# Minibinder design against a DUF721 domain-containing protein from the Patescibacteria group

Target sequence: MSLEPIRRFLPRAIQTAGIAEQVTAARVLFEAKQSLVRLWGEEKAAYVEMVSFAEGTLKIASRAGAALQELKMQTVRFQNDVNRVLGGKVVKKILLVNK

Starting binder sequence: SNDDEAKAEKLFELLLAVLVLIKFIKAELKKGDDPELKGMLKEAKKLKKEVEKMVMNGNFDELQDTAKEFSKLAKAFMKFINQ

Predicted complex (target, then binder):
Amino acid sequence: MSLEPIRRFLPRAIQTAGIAEQVTAARVLFEAKQSLVRLWGEEKAAYVEMVSFAEGTLKIASRAGAALQELKMQTVRFQNDVNRVLGGKVVKKILLVNK
Amino acid sequence: SNDDEAKAEKLFELLLAVLVLIKFIKAELKKGDDPELKGMLKEAKKLKKEVEKMVMNGNFDELQDTAKEFSKLAKAFMKFINQ
């Protein structure tokens, strides 16, 4: 993978708040999914989708109400594991949505 | 898995690069409306959506092809602004 044509822009662009927030959101969604895989295993974790992250709120959706209810009961354990991997209290709130 | 985390890191690097490219194309459009720049912006936004989909799904099958498309677009943009 080559990023060389744009490499000289990267240091300045990283410092732009909007770009940093979008990359952080992507990392939170990925790490949240990995954390759920650790808690539930891959097959069960596939029932939910990590939808978005903004302003400390992680939005999670599922068509399976039972999966959302189980996650609701394990919210503290899940949130703590995500934040452990992220290195701080990045996720402050979890929003569960039935779709 | 450590292999998925390494691939995810490359995906985050690509997302950053795509977001940077979008920012600079938009800045050029502010200097003057240009159909070629508008086309490049549309392609860059498409690449952003493709990368975001890979993050959301945890599926890296298209990472290499998407990175190639990005490189081609970034080179075209750099050539455009240097002419």

All structures and binding effects here are computed rather than measured, and could be wrong.

## Step 1: Leu16His and Phe24Asp

When Leu16His and Phe24Asp are modeled, the complex is destabilized. In the binder's first helix, Leu16 rests against target Leu10, Ile14 and Val23, and Phe24 against target Phe9. The variant has no reliable pose, possibly because polar and charged groups suit this greasy surface poorly. The starting design remains the parent sequence, the best so far.

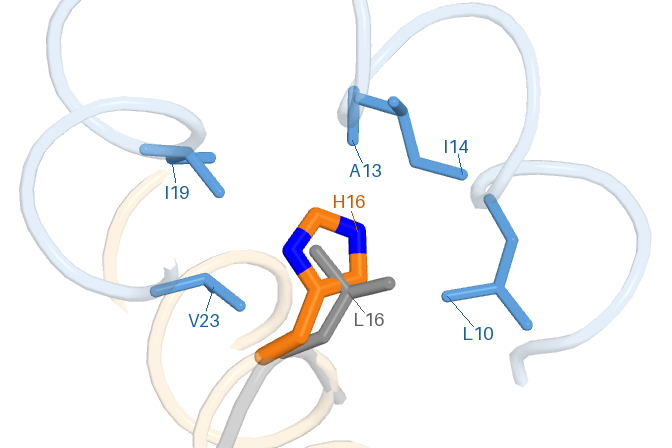
Leu16His overlaid on the earlier pose near target Leu10, Ile14 and Val23, with the old side chain gray, the new one orange and target residues blue. Only one of the repeated predictions is pictured each time, with dashes for its possible hydrogen bonds; the text follows the consensus of the predictions, so the two can differ.

## Step 2: Leu16Phe and Phe24Trp

Leu16Phe and Phe24Trp on the binder: predicted binding is far up on the parent sequence. Phe16 keeps target Val23 and trades Leu10 and Ile14 for Thr16, Ile19 and Ala20. Trp24 keeps target Phe9 and adds Ile6, Leu10 and Pro11. The larger rings probably cover the nonpolar surface more fully, though their contributions cannot be separated. Both are carried forward.

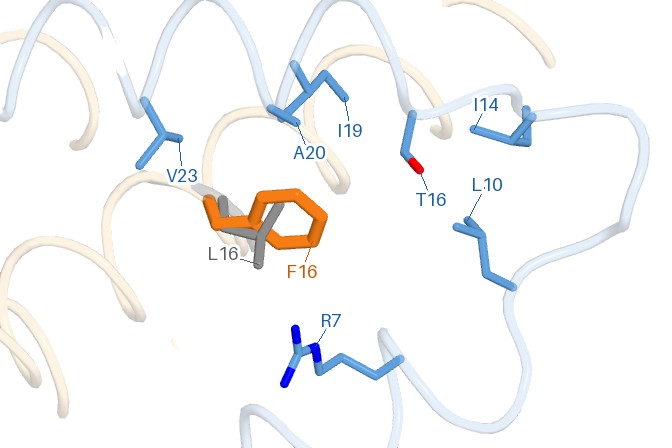
Leu16Phe with target Thr16, Ile19, Ala20 and Val23.

## Step 3: Ser71Asn

With Ser71Asn, the binder is expected to bind more tightly. Ser71, in the third helix, has no steady contact in the parent sequence. Asn71 hydrogen-bonds to the backbone of target Ser2 and Glu4 and lies against Leu3 and Glu4. Its longer reach and amide group appear to suit the exposed backbone of this N-terminal loop. Asn71 is kept.

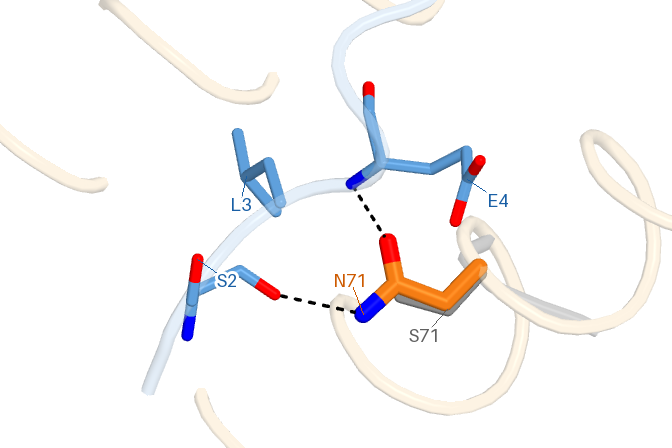
Ser71Asn with target Ser2, Leu3 and Glu4.

## Step 4: Phe12Leu

The predicted outcome for Phe12Leu, against the parent sequence, is a large loss. Binder Phe12, in the first helix, lies across Val23, Ala26, Arg27 and Phe30 of a target helix. With leucine, no dependable pose emerges. Hydrophobicity alone seems insufficient where a broad, flat ring spans successive helical turns. Phe12 stays.

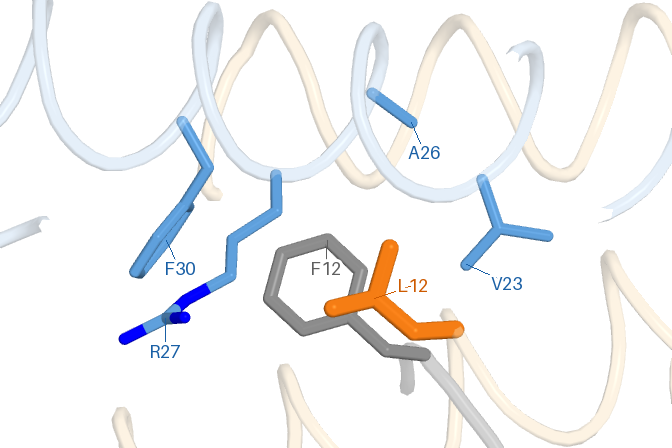
Phe12Leu with target Val23, Ala26, Arg27 and Phe30.

## Step 5: Glu13Asp and Leu14Ile

When Glu13Asp and Leu14Ile are modeled, the complex is strongly destabilized. Both original first-helix residues sit against target Leu3. Asp13 only grazes target Leu3 and Arg7, and Ile14 only grazes Leu3. Shortening one side chain and moving the other's branch toward the backbone may each loosen the fit. Neither is kept.

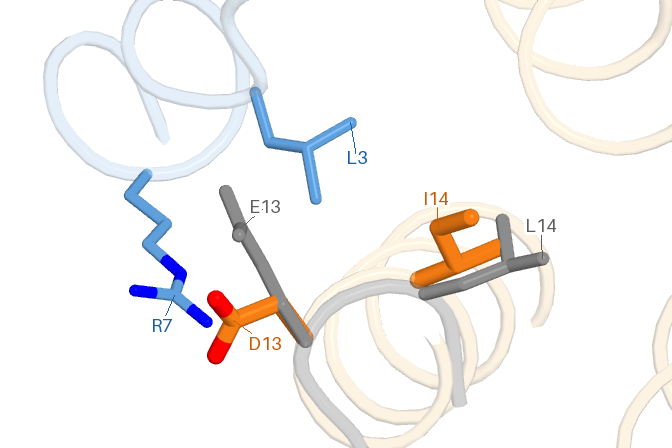
Glu13Asp and Leu14Ile with target Leu3 and Arg7.

## Step 6: Leu14Val

Leu14Val on the binder: computed binding is far down. Valine hardly reaches target Leu3, and binder Glu13 loses its contact there too. Like isoleucine, valine branches at the beta carbon, which suggests that this position needs leucine's bulk farther from the backbone. The parent sequence stands.

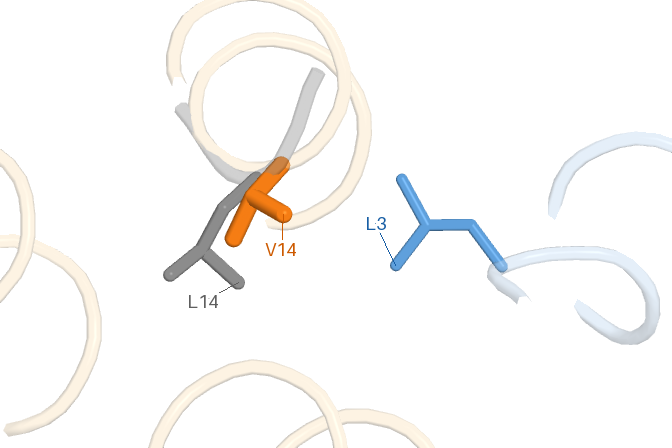
Leu14Val with target Leu3.

## Step 7: Lys10Phe and Lys75Arg

With Lys10Phe and Lys75Arg, tighter binding is expected. In the first helix, Lys10 touches target Met1, whereas Phe10 covers both Met1 and Leu3. In the third, Arg75 retains lysine's contact with target Glu4 and adds a salt bridge to it. Either the nonpolar cover or the charge pairing could account for the gain. Both join the parent sequence.

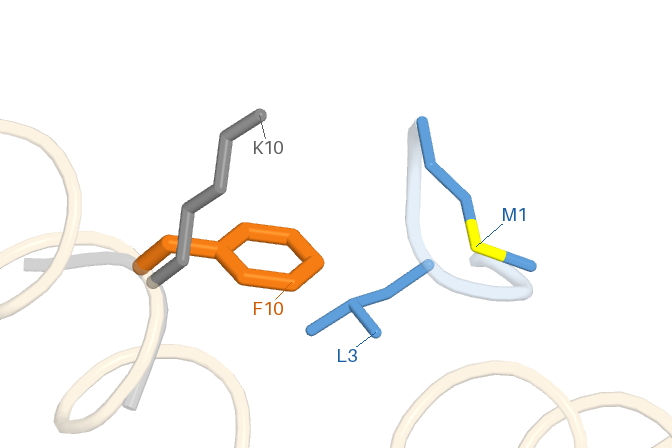
Lys10Phe with target Met1 and Leu3.

## Step 8: Phe12His and Lys23Arg

For Phe12His and Lys23Arg, the modeled outcome is a large loss. The variant cannot be placed with confidence. Histidine is smaller and more polar than the ring spanning target Val23 to Phe30, while arginine replaces a lysine that lies along target Ile14 and Ile19 and hydrogen-bonds to the Gln15 backbone. Step 4 makes position 12 a plausible cause, but neither substitution is isolated. Both are dropped.

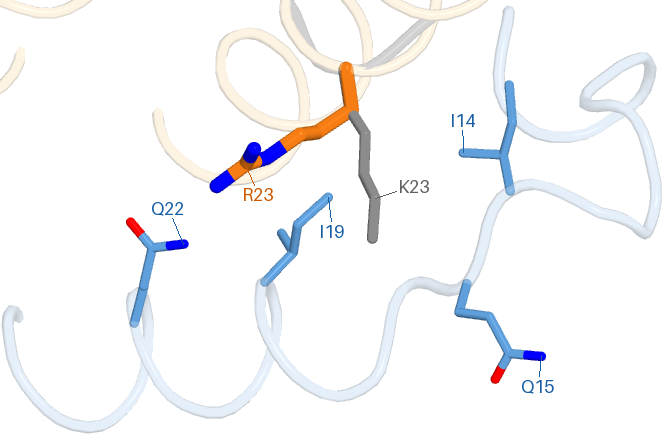
Lys23Arg overlaid on the earlier pose near target Ile14, Gln15 and Ile19.

## Step 9: Lys23Glu and Gly58Pro

Modeling Lys23Glu with Gly58Pro destabilizes the complex. Glu23, in the first helix, keeps target Ile19 but loses Ile14 and the hydrogen bond to Gln15, as a carboxylate cannot donate to a backbone carbonyl. In a binder loop, Pro58 settles against target Phe30, which glycine only brushes. The lost contacts may outweigh that addition, or proline may strain the loop. Neither is retained.

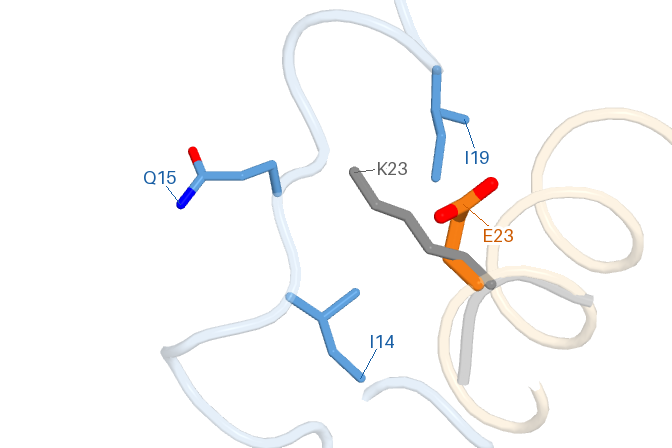
Lys23Glu with target Ile14, Gln15 and Ile19.

## Step 10: Glu9Tyr

Glu9Tyr on the binder: predicted binding is up. Glu9, in the first helix, forms a salt bridge with target Arg27, which Tyr9 scarcely touches, so the local contacts do not explain the gain. The benefit may be indirect, since binder Glu5 now pairs with target Arg84 and meets Val85. Tyr9 is carried forward.

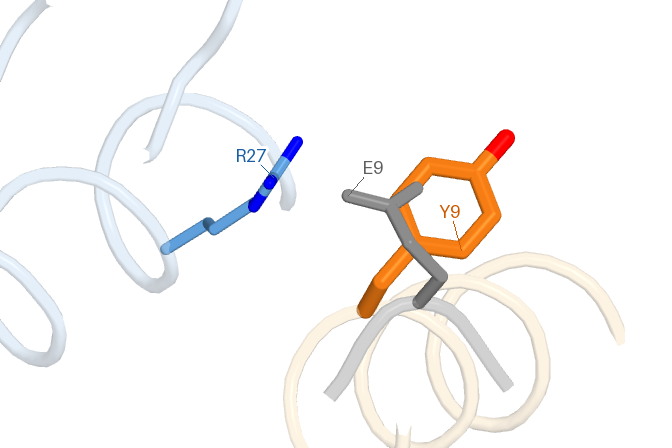
Glu9Tyr with target Arg27.

## Step 11: Phe16Tyr

With Phe16Tyr, the binder is expected to bind much less tightly. Tyrosine keeps the ring's contacts with target Arg7, Ile19, Ala20 and Val23, and hydrogen-bonds to Thr16 in place of packing against it. Binder Glu5 meanwhile loses target Arg84 and Val85. The new bond may not repay the cost of fitting a hydroxyl into a largely nonpolar site. Phe16 stays.

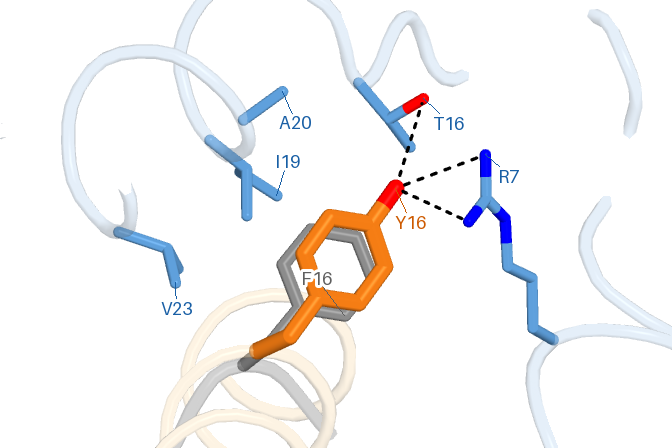
Phe16Tyr with target Arg7, Thr16, Ile19, Ala20 and Val23.

## Step 12: Ala17Gly and Val55Ser

The computed result for Ala17Gly and Val55Ser is a large loss. Binder Ala17 only skims target Leu3 and Ile6, and Val55 only skims Phe30, yet the variant has no trustworthy pose. Such light contacts explain little. Glycine may weaken the first helix, or serine the packing of the second. Both are discarded.

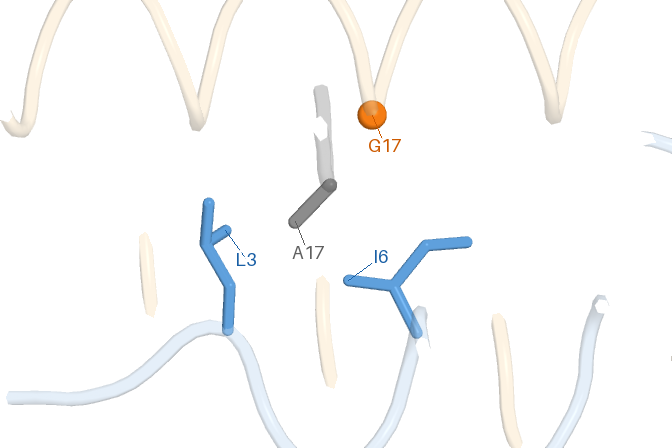
Ala17Gly with target Leu3 and Ile6.

## Step 13: Leu19Ile

When Leu19Ile is modeled, the complex is greatly destabilized. Binder Leu19, in the first helix, meets target Ile19, and its isomer yields no reliable pose. Size and hydrophobicity are essentially unchanged, so shape is the likely cause: beta branching can crowd a helix and redirect the side chain. Leu19 remains.

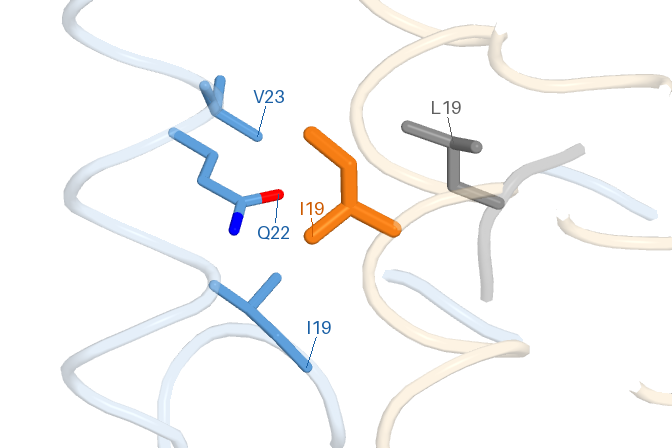
Leu19Ile with target Ile19, Gln22 and Val23.

## Step 14: Glu13Asp

Glu13Asp alone on the binder: modeled binding is down. In this parent sequence, either acid makes only glancing contact with target Leu3, but the variant loses binder Glu5's contacts with target Arg84 and Val85. Aspartate's lower helix propensity may be responsible. The loss is milder than in step 5, hinting that Leu14Ile contributed there, although the parents differ. Glu13 stays.

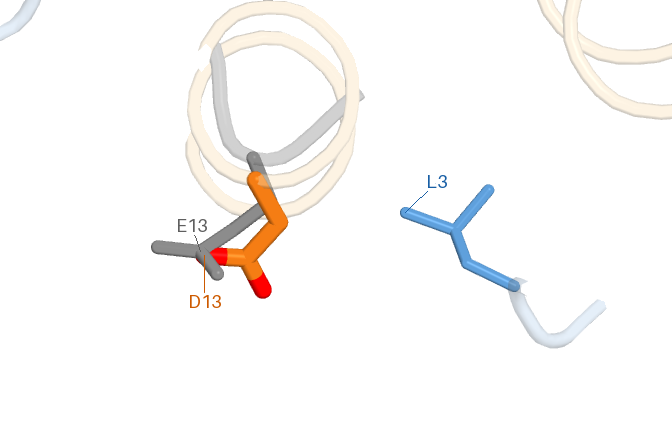
Glu13Asp with target Leu3.

## Step 15: Trp24Tyr

With Trp24Tyr, much weaker binding is expected. Tyr24 keeps target Pro11 and Ile14 and hydrogen-bonds to the Pro11 backbone, but gives up Ile6, Phe9 and Leu10. Binder Val20 also loses target Ile6 and Leu10. The indole's broad coverage appears to be worth more than the added hydrogen bond. Trp24 is retained.

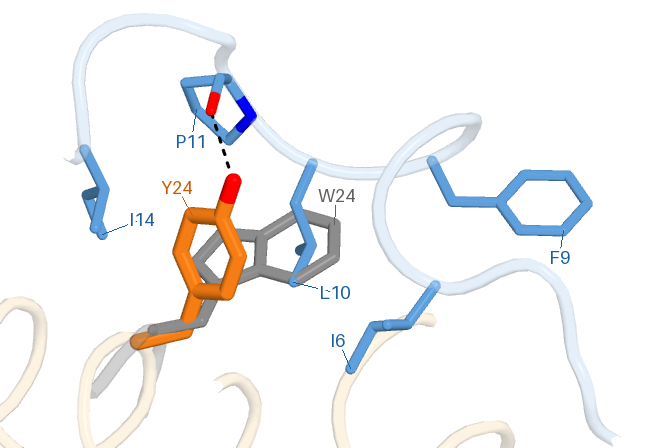
Trp24Tyr with target Ile6, Phe9, Leu10, Pro11 and Ile14.

## Step 16: Arg75Val

The predicted outcome for Arg75Val, relative to the parent sequence, is a loss. Short, uncharged valine forfeits both the packing and the salt bridge with target Glu4, and finds no steady partner. A new salt bridge between binder Glu13 and target Arg7 apparently does not compensate. Arg75 stays.

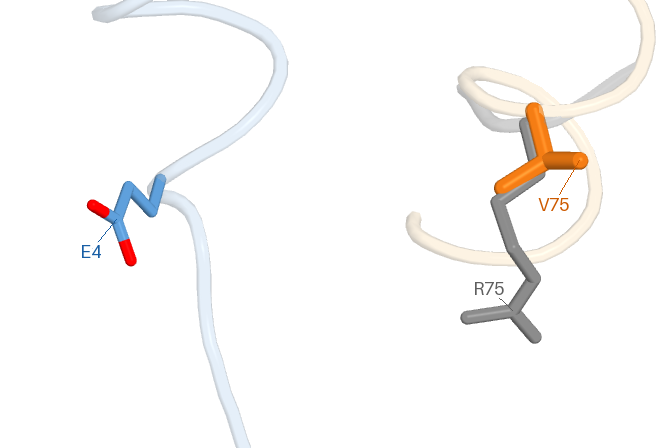
Arg75Val with target Glu4.

## Step 17: Glu5Lys and Leu63Ile

When Glu5Lys and Leu63Ile are modeled, the complex is sharply destabilized. Binder Glu5, early in the first helix, forms salt bridges with target Arg38 and Arg84 and touches Val85, whereas Lys5 only brushes Glu31 and Val85. In the third helix, Ile63 loses leucine's contact with target Met1. Reversing the charge near the arginines is a plausible cause, though the effects are not separated. Neither is kept.

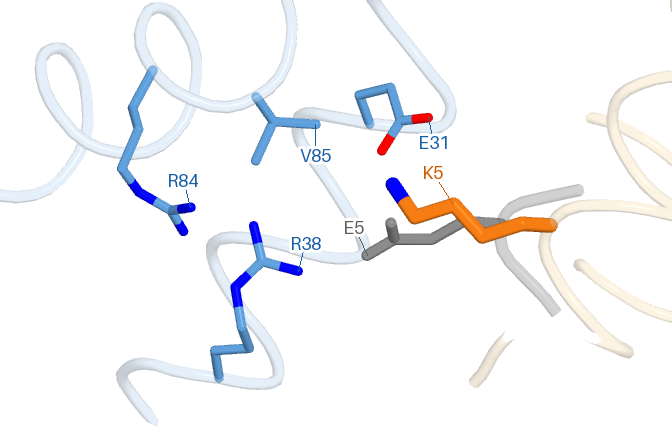
Glu5Lys with target Glu31, Arg38, Arg84 and Val85.

## What the target wants from a binder

The best design comes from step 10 and carries Glu9Tyr, Lys10Phe, Leu16Phe, Phe24Trp, Ser71Asn and Lys75Arg. It is predicted to bind far better than the starting design, with a confidently modeled interface.

Final sequence: SNDDEAKAYFLFELLFAVLVLIKWIKAELKKGDDPELKGMLKEAKKLKKEVEKMVMNGNFDELQDTAKEFNKLARAFMKFINQ

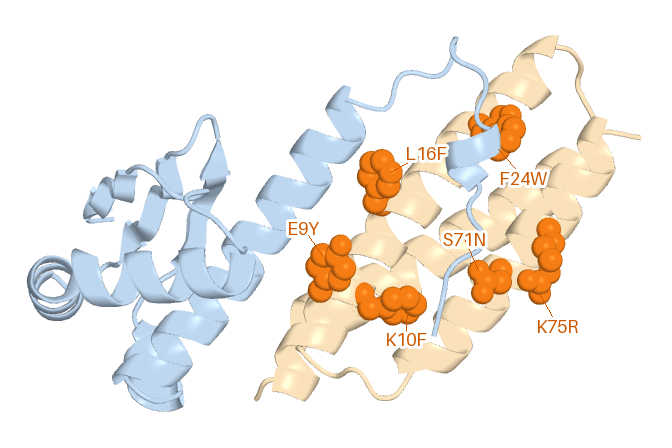
The final complex, with the target pale blue, the binder pale orange and side chains that differ from the start as orange spheres.

The predictions favor a first helix that presents large, well-fitted hydrophobic side chains. Binder Phe12 covers the target helix from Val23 to Phe30, Phe16 sits by target Ile19, Ala20 and Val23, and Trp24 spreads over target Ile6, Phe9, Leu10, Pro11 and Ile14. Leucines at binder positions 14 and 19 fill in against target Leu3 and Ile19, respectively.

Around this core, they favor an amide at binder position 71 for the target's N-terminal backbone and a long, positive side chain at 75 for target Glu4. Tyr9 is preferred to glutamate for less clear reasons. Binder Phe10, Lys23 and Glu5 also look well matched, although they are only varied alongside other substitutions.

The predictions argue against smaller rings or aliphatic replacements for the aromatic anchors, beta branching at positions 14 and 19, and aspartate at 13. They also disfavor trading nonpolar packing for a hydrogen bond, as tyrosine does at 16 and 24.